The target was the proteasome subunit alpha type from Rhabditomorpha.

Target sequence: MSRGSSAGFDRHITIFSPEGRVYQVEYAFKAINSTNLTAVAVKGVDTAVIAIQKRVPDTLLFISYDDEKGPEVYRVDPAGYYRGMKGVAVGVKQVPATSFLEKKIKKKADLTSTESIELAIEALQSSLGIDVRSKDLEVVVVSKDNTKFTKLTNDQVEHHLNQIANRD

Starting sequence of the minibinder: DDEDLDAFAAEIRRLFPGARRITFEEVGPNFIAVRVEGKRPRSGKRFVILLLAPVYRYSERSPEQQRRVRRRFLRAFRIVAERRRQ

Every structure and outcome described here was computed, and none was measured in a laboratory.

The first mutant combined N to Y at position 30, F to N at position 31 and Y to E at position 56. The binder's F31, in its second strand, had rested against target E138, while the loop residues N30 and Y56 had no stable partners. Were the binder to take on these mutations, the predicted result would be a large improvement in binding, and the mutant became the working design. In a shifted pose, Y30 lay against target K54 and R55, and N31 touched R55 and hydrogen bonded to the backbone of K54 and V56. E56 made no lasting contact. An aromatic ring suits the long stems of basic side chains and an amide suits exposed backbone, so the new grip on this target loop may explain the gain, although no single mutation could be credited.

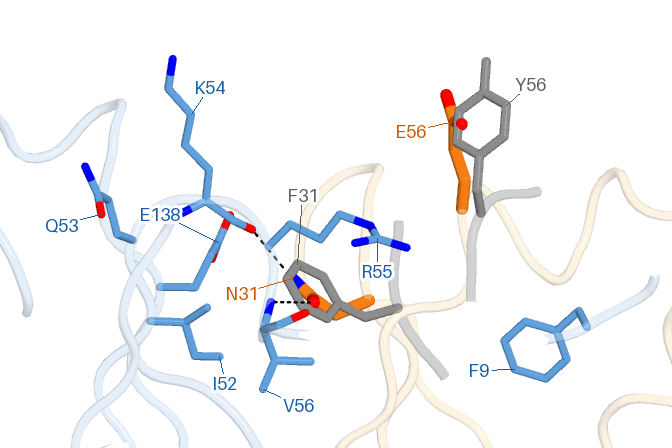
F to N at position 31 and Y to E at position 56 near target K54, R55, V56 and E138, with old side chains gray, new ones orange and target residues blue. Only one of the repeated predictions is pictured each time, with dashes for its possible hydrogen bonds; the text counts only contacts that most of the models share.

The next mutant altered the binder's third strand with R to P at position 46, L to R at position 50 and P to L at position 54. R46 had formed backbone hydrogen bonds and a salt bridge with target D67. L50 had paired with the backbone of target I63 and packed against I63, V142 and T150, and P54 had met target R55 and V56. According to the prediction, these mutations made the binder much worse at holding the target. The pose was different: P46 had no stable partner, R50 reached target Y65, D67, T147 and F149, and L54 met I50, I52 and V56. The loss of backbone pairing at two positions probably undid the strand's alignment.

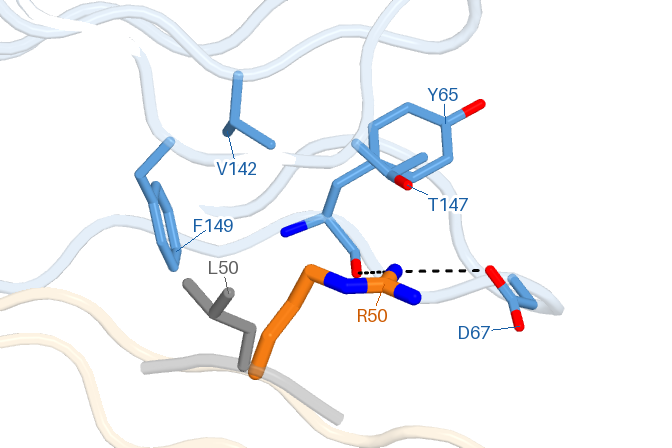
L to R at position 50 with target Y65, D67, V142, T147 and F149, the old binder overlaid on the new pose.

V to I at position 80 enlarged a residue of the binder's second helix that had packed against target F62 and Y74. The mutant was annotated as affinity-lowering in the prediction. I80 kept both contacts and added target V76, but the pose shifted and the binder's R84 no longer lay against Y74. The extra methyl group may have crowded a site that valine already filled.

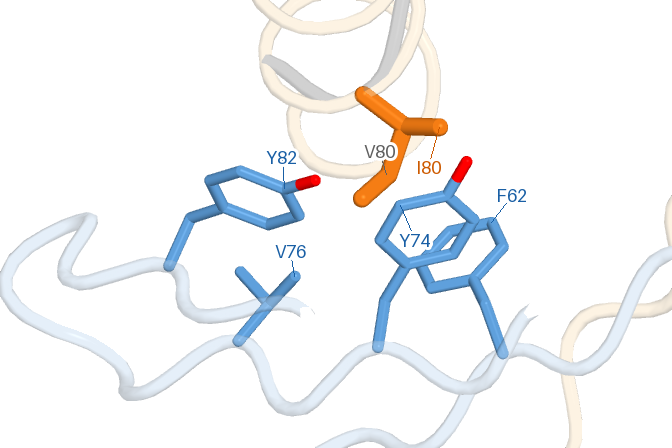
V to I at position 80 with target F62, Y74, V76 and Y82, the old binder overlaid on the new pose.

R to P at position 46 was then made alone, replacing the arginine that had held target D67 through both backbone and side chain. For this mutant, the computed affinity declined. P46 only grazed target Y65, D66 and D67. Proline has neither a backbone NH nor a positive charge, which likely explains the lost bonds. The decline was smaller than in the triple mutant, suggesting that the mutations at positions 50 and 54 had together added to that loss.

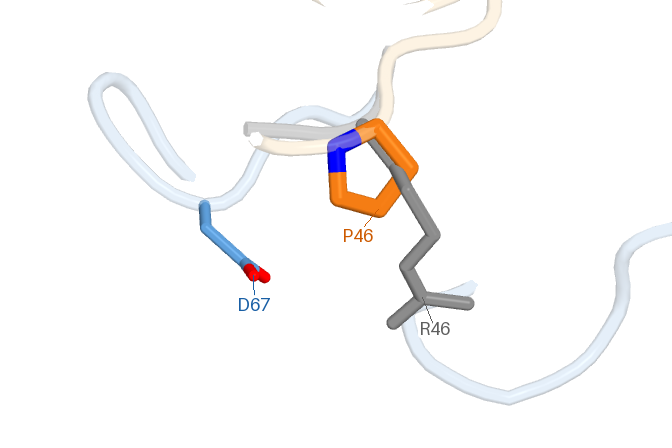
R to P at position 46 beside target D67, the old binder overlaid on the new pose.

P to M at position 54 replaced the ring that had rested on target R55 and V56 at the end of the binder's third strand. With the working design as the baseline, the mutation sharply lowered predicted affinity. M54 retained only V56, and in the shifted pose the binder's E25 and V27 lost their contacts with target T150, E138 and V140. The compact, rigid proline may have set a local geometry that a longer, flexible side chain could not maintain.

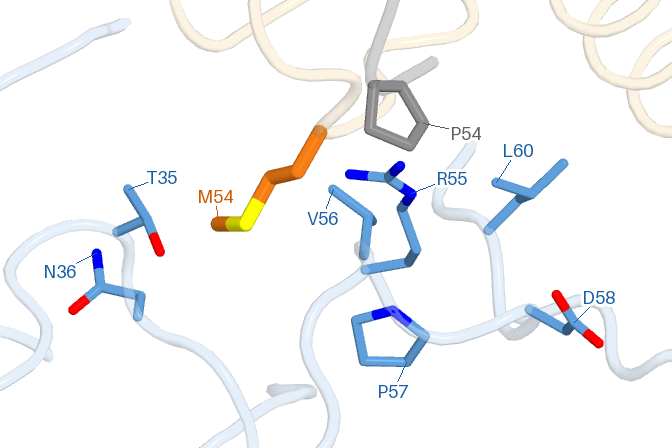
P to M at position 54 near target R55, V56, P57, D58 and L60.

Another mutant carried R to N at position 35, K to R at position 45 and P to L at position 54. The binder's R35 had brushed target residues 147 to 150, K45 had lain against D67, and P54 against R55 and V56. Had the binder adopted this set, a large loss of binding would have been expected. No reliable pose emerged, so new contacts could not be assigned. The result was consistent with a need for proline at position 54, but did not isolate it.

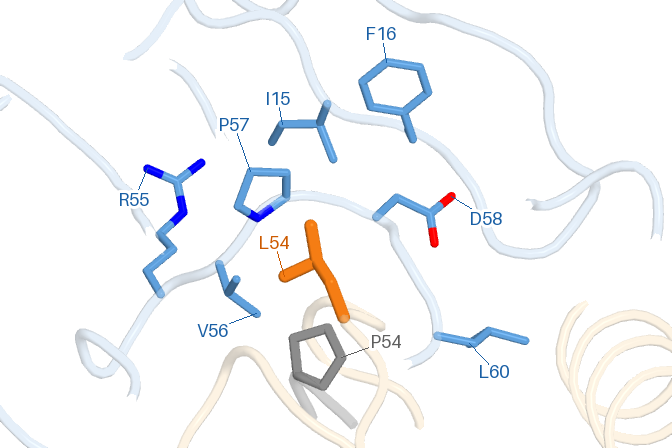
P to L at position 54 near target R55, V56, P57, D58 and L60.

N to R at position 31 was combined with E to L at position 37 and R to E at position 84. The binder's N31 had bonded to the backbone of target K54 and V56, and E37 had scarcely reached T147. R84, in the second helix, had formed a salt bridge with target D66 and hydrogen bonds with S64, K69 and Y74. The prediction made this binder far worse at holding the target, and its placement was uncertain. Charge repulsion was a plausible cause, since in the earlier pose R31 would have faced target K54 and R55, and E84 would have faced D66.

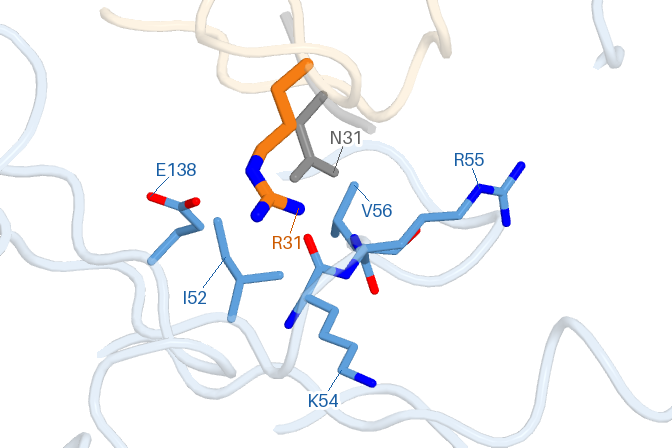
N to R at position 31 near target K54, R55, V56 and E138, the mutant overlaid on the earlier pose.

The following mutant contained N to Y at position 31, L to M at position 52 and R to E at position 72. Besides N31 and its bonds to the target backbone, these replaced the binder's L52, which had paired with target L61 and packed against I50, I52 and V56, and R72, which had lightly touched L60. The computation classed the mutant as strongly affinity-lowering and gave no dependable pose. A bulky ring may have fitted poorly where the small amide had bonded, though the other two mutations could equally have contributed.

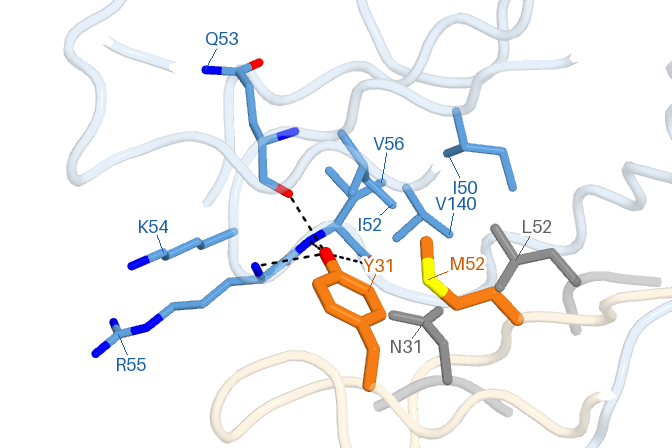
L to M at position 52 and N to Y at position 31 near target I50, I52, K54, R55, V56 and V140.

V to D at position 48 changed a third-strand residue that had paired with the backbone of target Y65 and packed against Y65 and V142. The modelled affinity of this mutant fell steeply, and the binder could not be placed with confidence. Aspartate is costly to bury against nonpolar side chains and is a poor strand former, and either property could account for the loss.

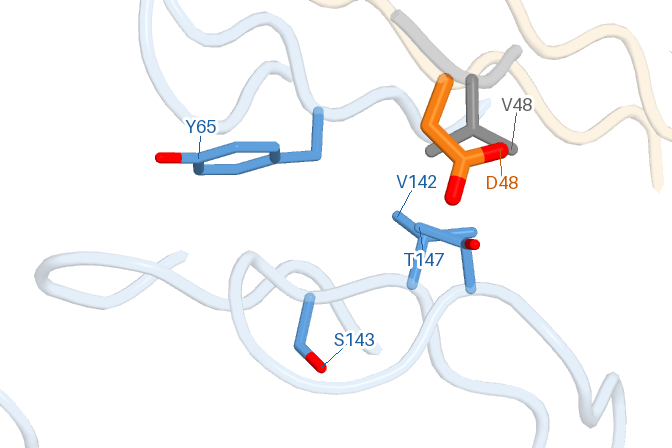
V to D at position 48 near target Y65, V142 and T147, the mutant overlaid on the earlier pose.

A to L at position 33 enlarged a residue of the binder's second strand that had only just reached target T150. Relative to the working design, it greatly reduced predicted affinity. L33 made no more than glancing contact with target V140 and T150, while the pose shifted and the binder's E25, V27 and Y30 lost contacts with target T150, V140 and R55, respectively. The leucine seems to have acted as a wedge, disturbing its neighbours without packing well itself.

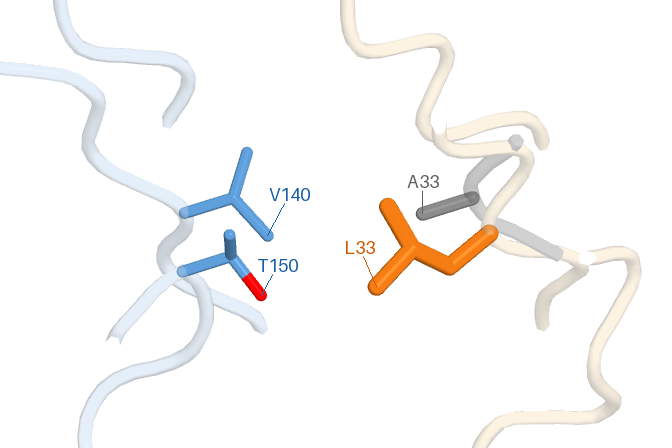
A to L at position 33 beside target V140 and T150.

V to A at position 55 shortened a binder loop residue that had no stable contact with the target. With this mutation, the predicted result was an improvement in binding, and the mutant became the working design, retaining the mutations at positions 30, 31 and 56. A55 itself only brushed target F29. However, the pose shifted, and the binder's R13, I22 and T23 engaged target F16, I15 and T14, respectively, with I22 pairing backbone to backbone. The binder's R84 meanwhile let go of target Y74. The benefit was probably indirect, the smaller side chain perhaps leaving room for the target's N-terminal region to settle against the binder.

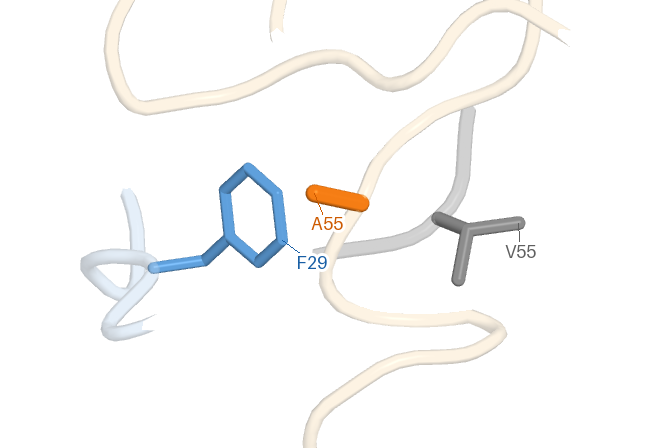
V to A at position 55 beside target F29, the old binder overlaid on the new pose.

V to I at position 80 was made again in this new background, where the valine still packed against target F62 and Y74. According to the prediction, the binder became worse at holding the target. I80 once more added target V76 and shifted the pose, this time separating the binder's R13, T23 and P29 from target F16, T14 and K30. Losses in both backgrounds supported the inference that this site had little room to spare.

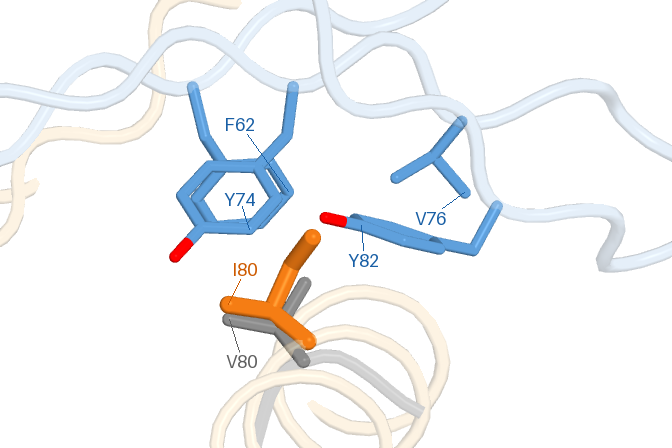
V to I at position 80 with target F62, Y74, V76 and Y82.

R to E at position 42 reversed the charge of a binder loop residue with no lasting target partner. The mutant was annotated as lowering the computed affinity. E42 likewise had no partner, but the pose shifted: the binder's L5, R13 and I22 lost contacts with target I15 and F16, while L5 and A9 met target F9. The contacts did not explain how the mutation caused this rearrangement.

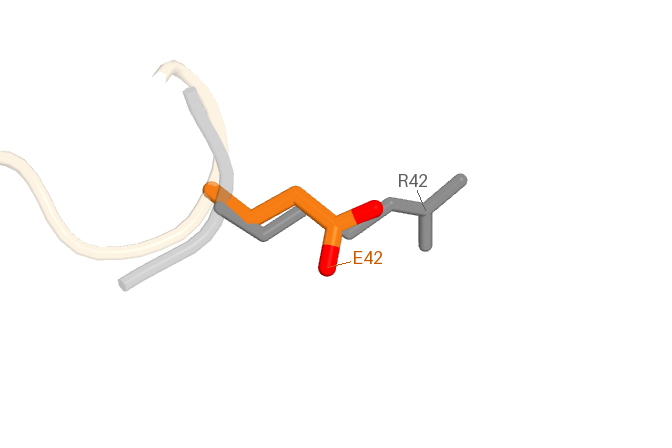
R to E at position 42, the old binder overlaid on the new pose, with no target residue near enough to be drawn.

A further mutant combined D to A at position 6, R to S at position 35 and L to A at position 50. The binder's D6, in the first helix, had no stable partner. R35 had bonded to the backbone of target T147 and K148, and L50 had packed against I63, V142 and T150. For this mutant, the predicted affinity held roughly steady, and the working design was kept. A6 remained free, S35 and A50 both met target F149, and A50 preserved the backbone pairing with I63. The two smaller side chains may have opened space for F149, offsetting the contacts they gave up.

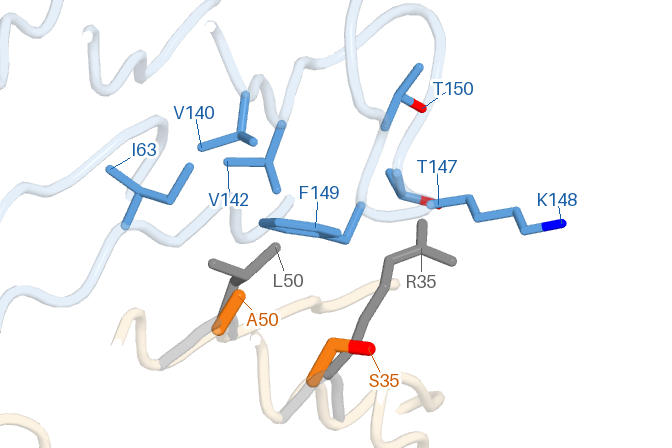
L to A at position 50 and R to S at position 35 near target I63, V142, T147, K148, F149 and T150.

R to Y at position 40 replaced a residue of the binder's second strand that had formed salt bridges with target D66 and E68. Against the working design, the mutation lowered modelled affinity. Y40 touched and hydrogen bonded to D66 alone, and several binder contacts with target I15 and F16 were also lost. A neutral hydroxyl was probably a poor substitute for a positive charge beside this acidic stretch.

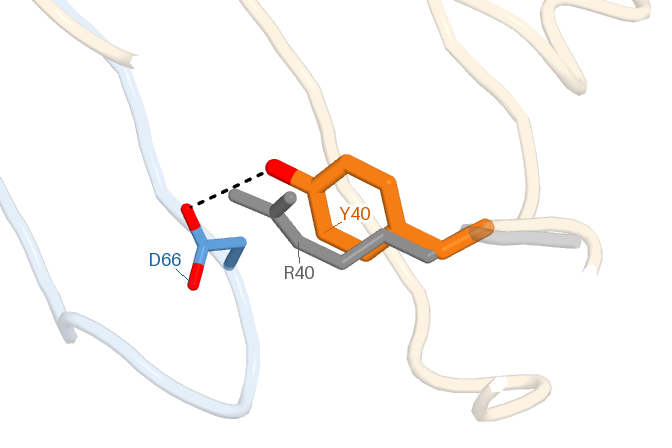
R to Y at position 40 beside target D66, the old binder overlaid on the new pose.

R to L at position 35 was made together with R to Q at position 46 and L to I at position 50. The binder's R35 had bonded to the backbone of target T147 and K148, R46 had held D67 and the backbone of K144, and L50 had packed against I63, V142 and T150. Were the binder to acquire these mutations, a loss of binding would be expected. L35 and I50 both met target F149, and I50 stayed on I63. Q46 kept the backbone bonds to D67 and gained a hydrogen bond to T147, but lost the salt bridge. Because positions 35 and 50 had tolerated other substitutions, that missing charge was a plausible, though unisolated, cause.

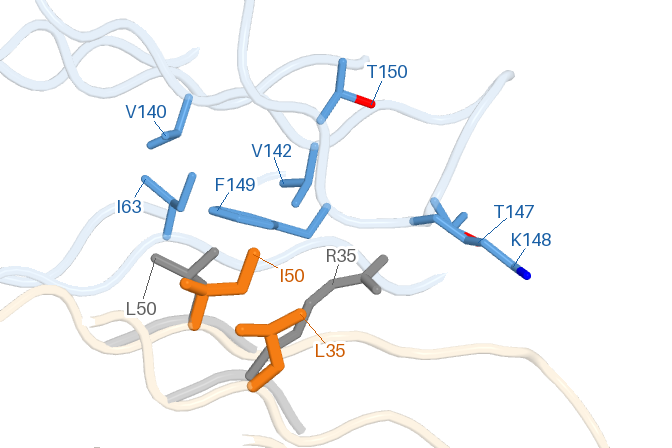
L to I at position 50 and R to L at position 35 near target I63, V142, T147, K148, F149 and T150.

The best design overall therefore carried N to Y at position 30, F to N at position 31, V to A at position 55 and Y to E at position 56. Its interface was modelled with confidence, and it was predicted to bind far better than the starting design.

Final sequence: DDEDLDAFAAEIRRLFPGARRITFEEVGPYNIAVRVEGKRPRSGKRFVILLLAPAERYSERSPEQQRRVRRRFLRAFRIVAERRRQ

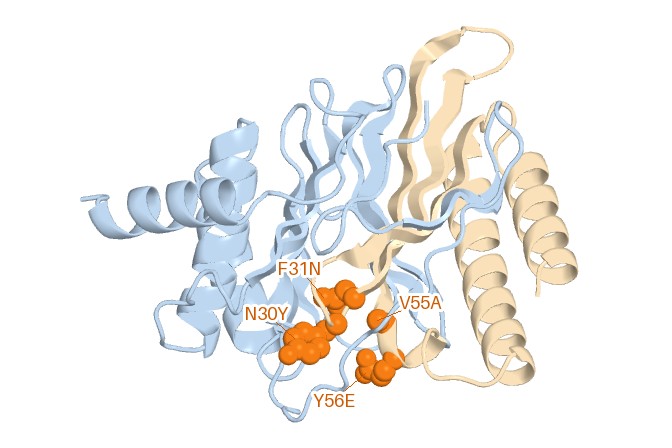
The final complex, with the target pale blue, the binder pale orange and side chains that differ from the start as orange spheres.

Taken together, the predictions favored a binder that paired backbones with the target in two places: binder positions 46, 48, 50 and 52 with target D67, Y65, I63 and L61, and positions 22, 24 and 26 with target residues between R11 and F16. Nonpolar side chains lined the main strand, notably V48 against target Y65 and V142, while the binder's A76, F77 and V80 covered target F62. The acidic target stretch from D66 to E68 favored arginine, most clearly at binder position 40 and probably at 46 and 84. The target segment from K54 to V56 was best met by proline at binder position 54 and by the jointly introduced Y30, N31 and E56, the last forming a salt bridge with target R55 in the final model. Alanine was favored over the larger residues tried at positions 33 and 55, whereas positions 35 and 50 could shrink together at little apparent cost. The predictions argued against proline at position 46, aspartate at 48, extra bulk at 33 or 80, replacement of P54 and, for unclear reasons, glutamate at 42.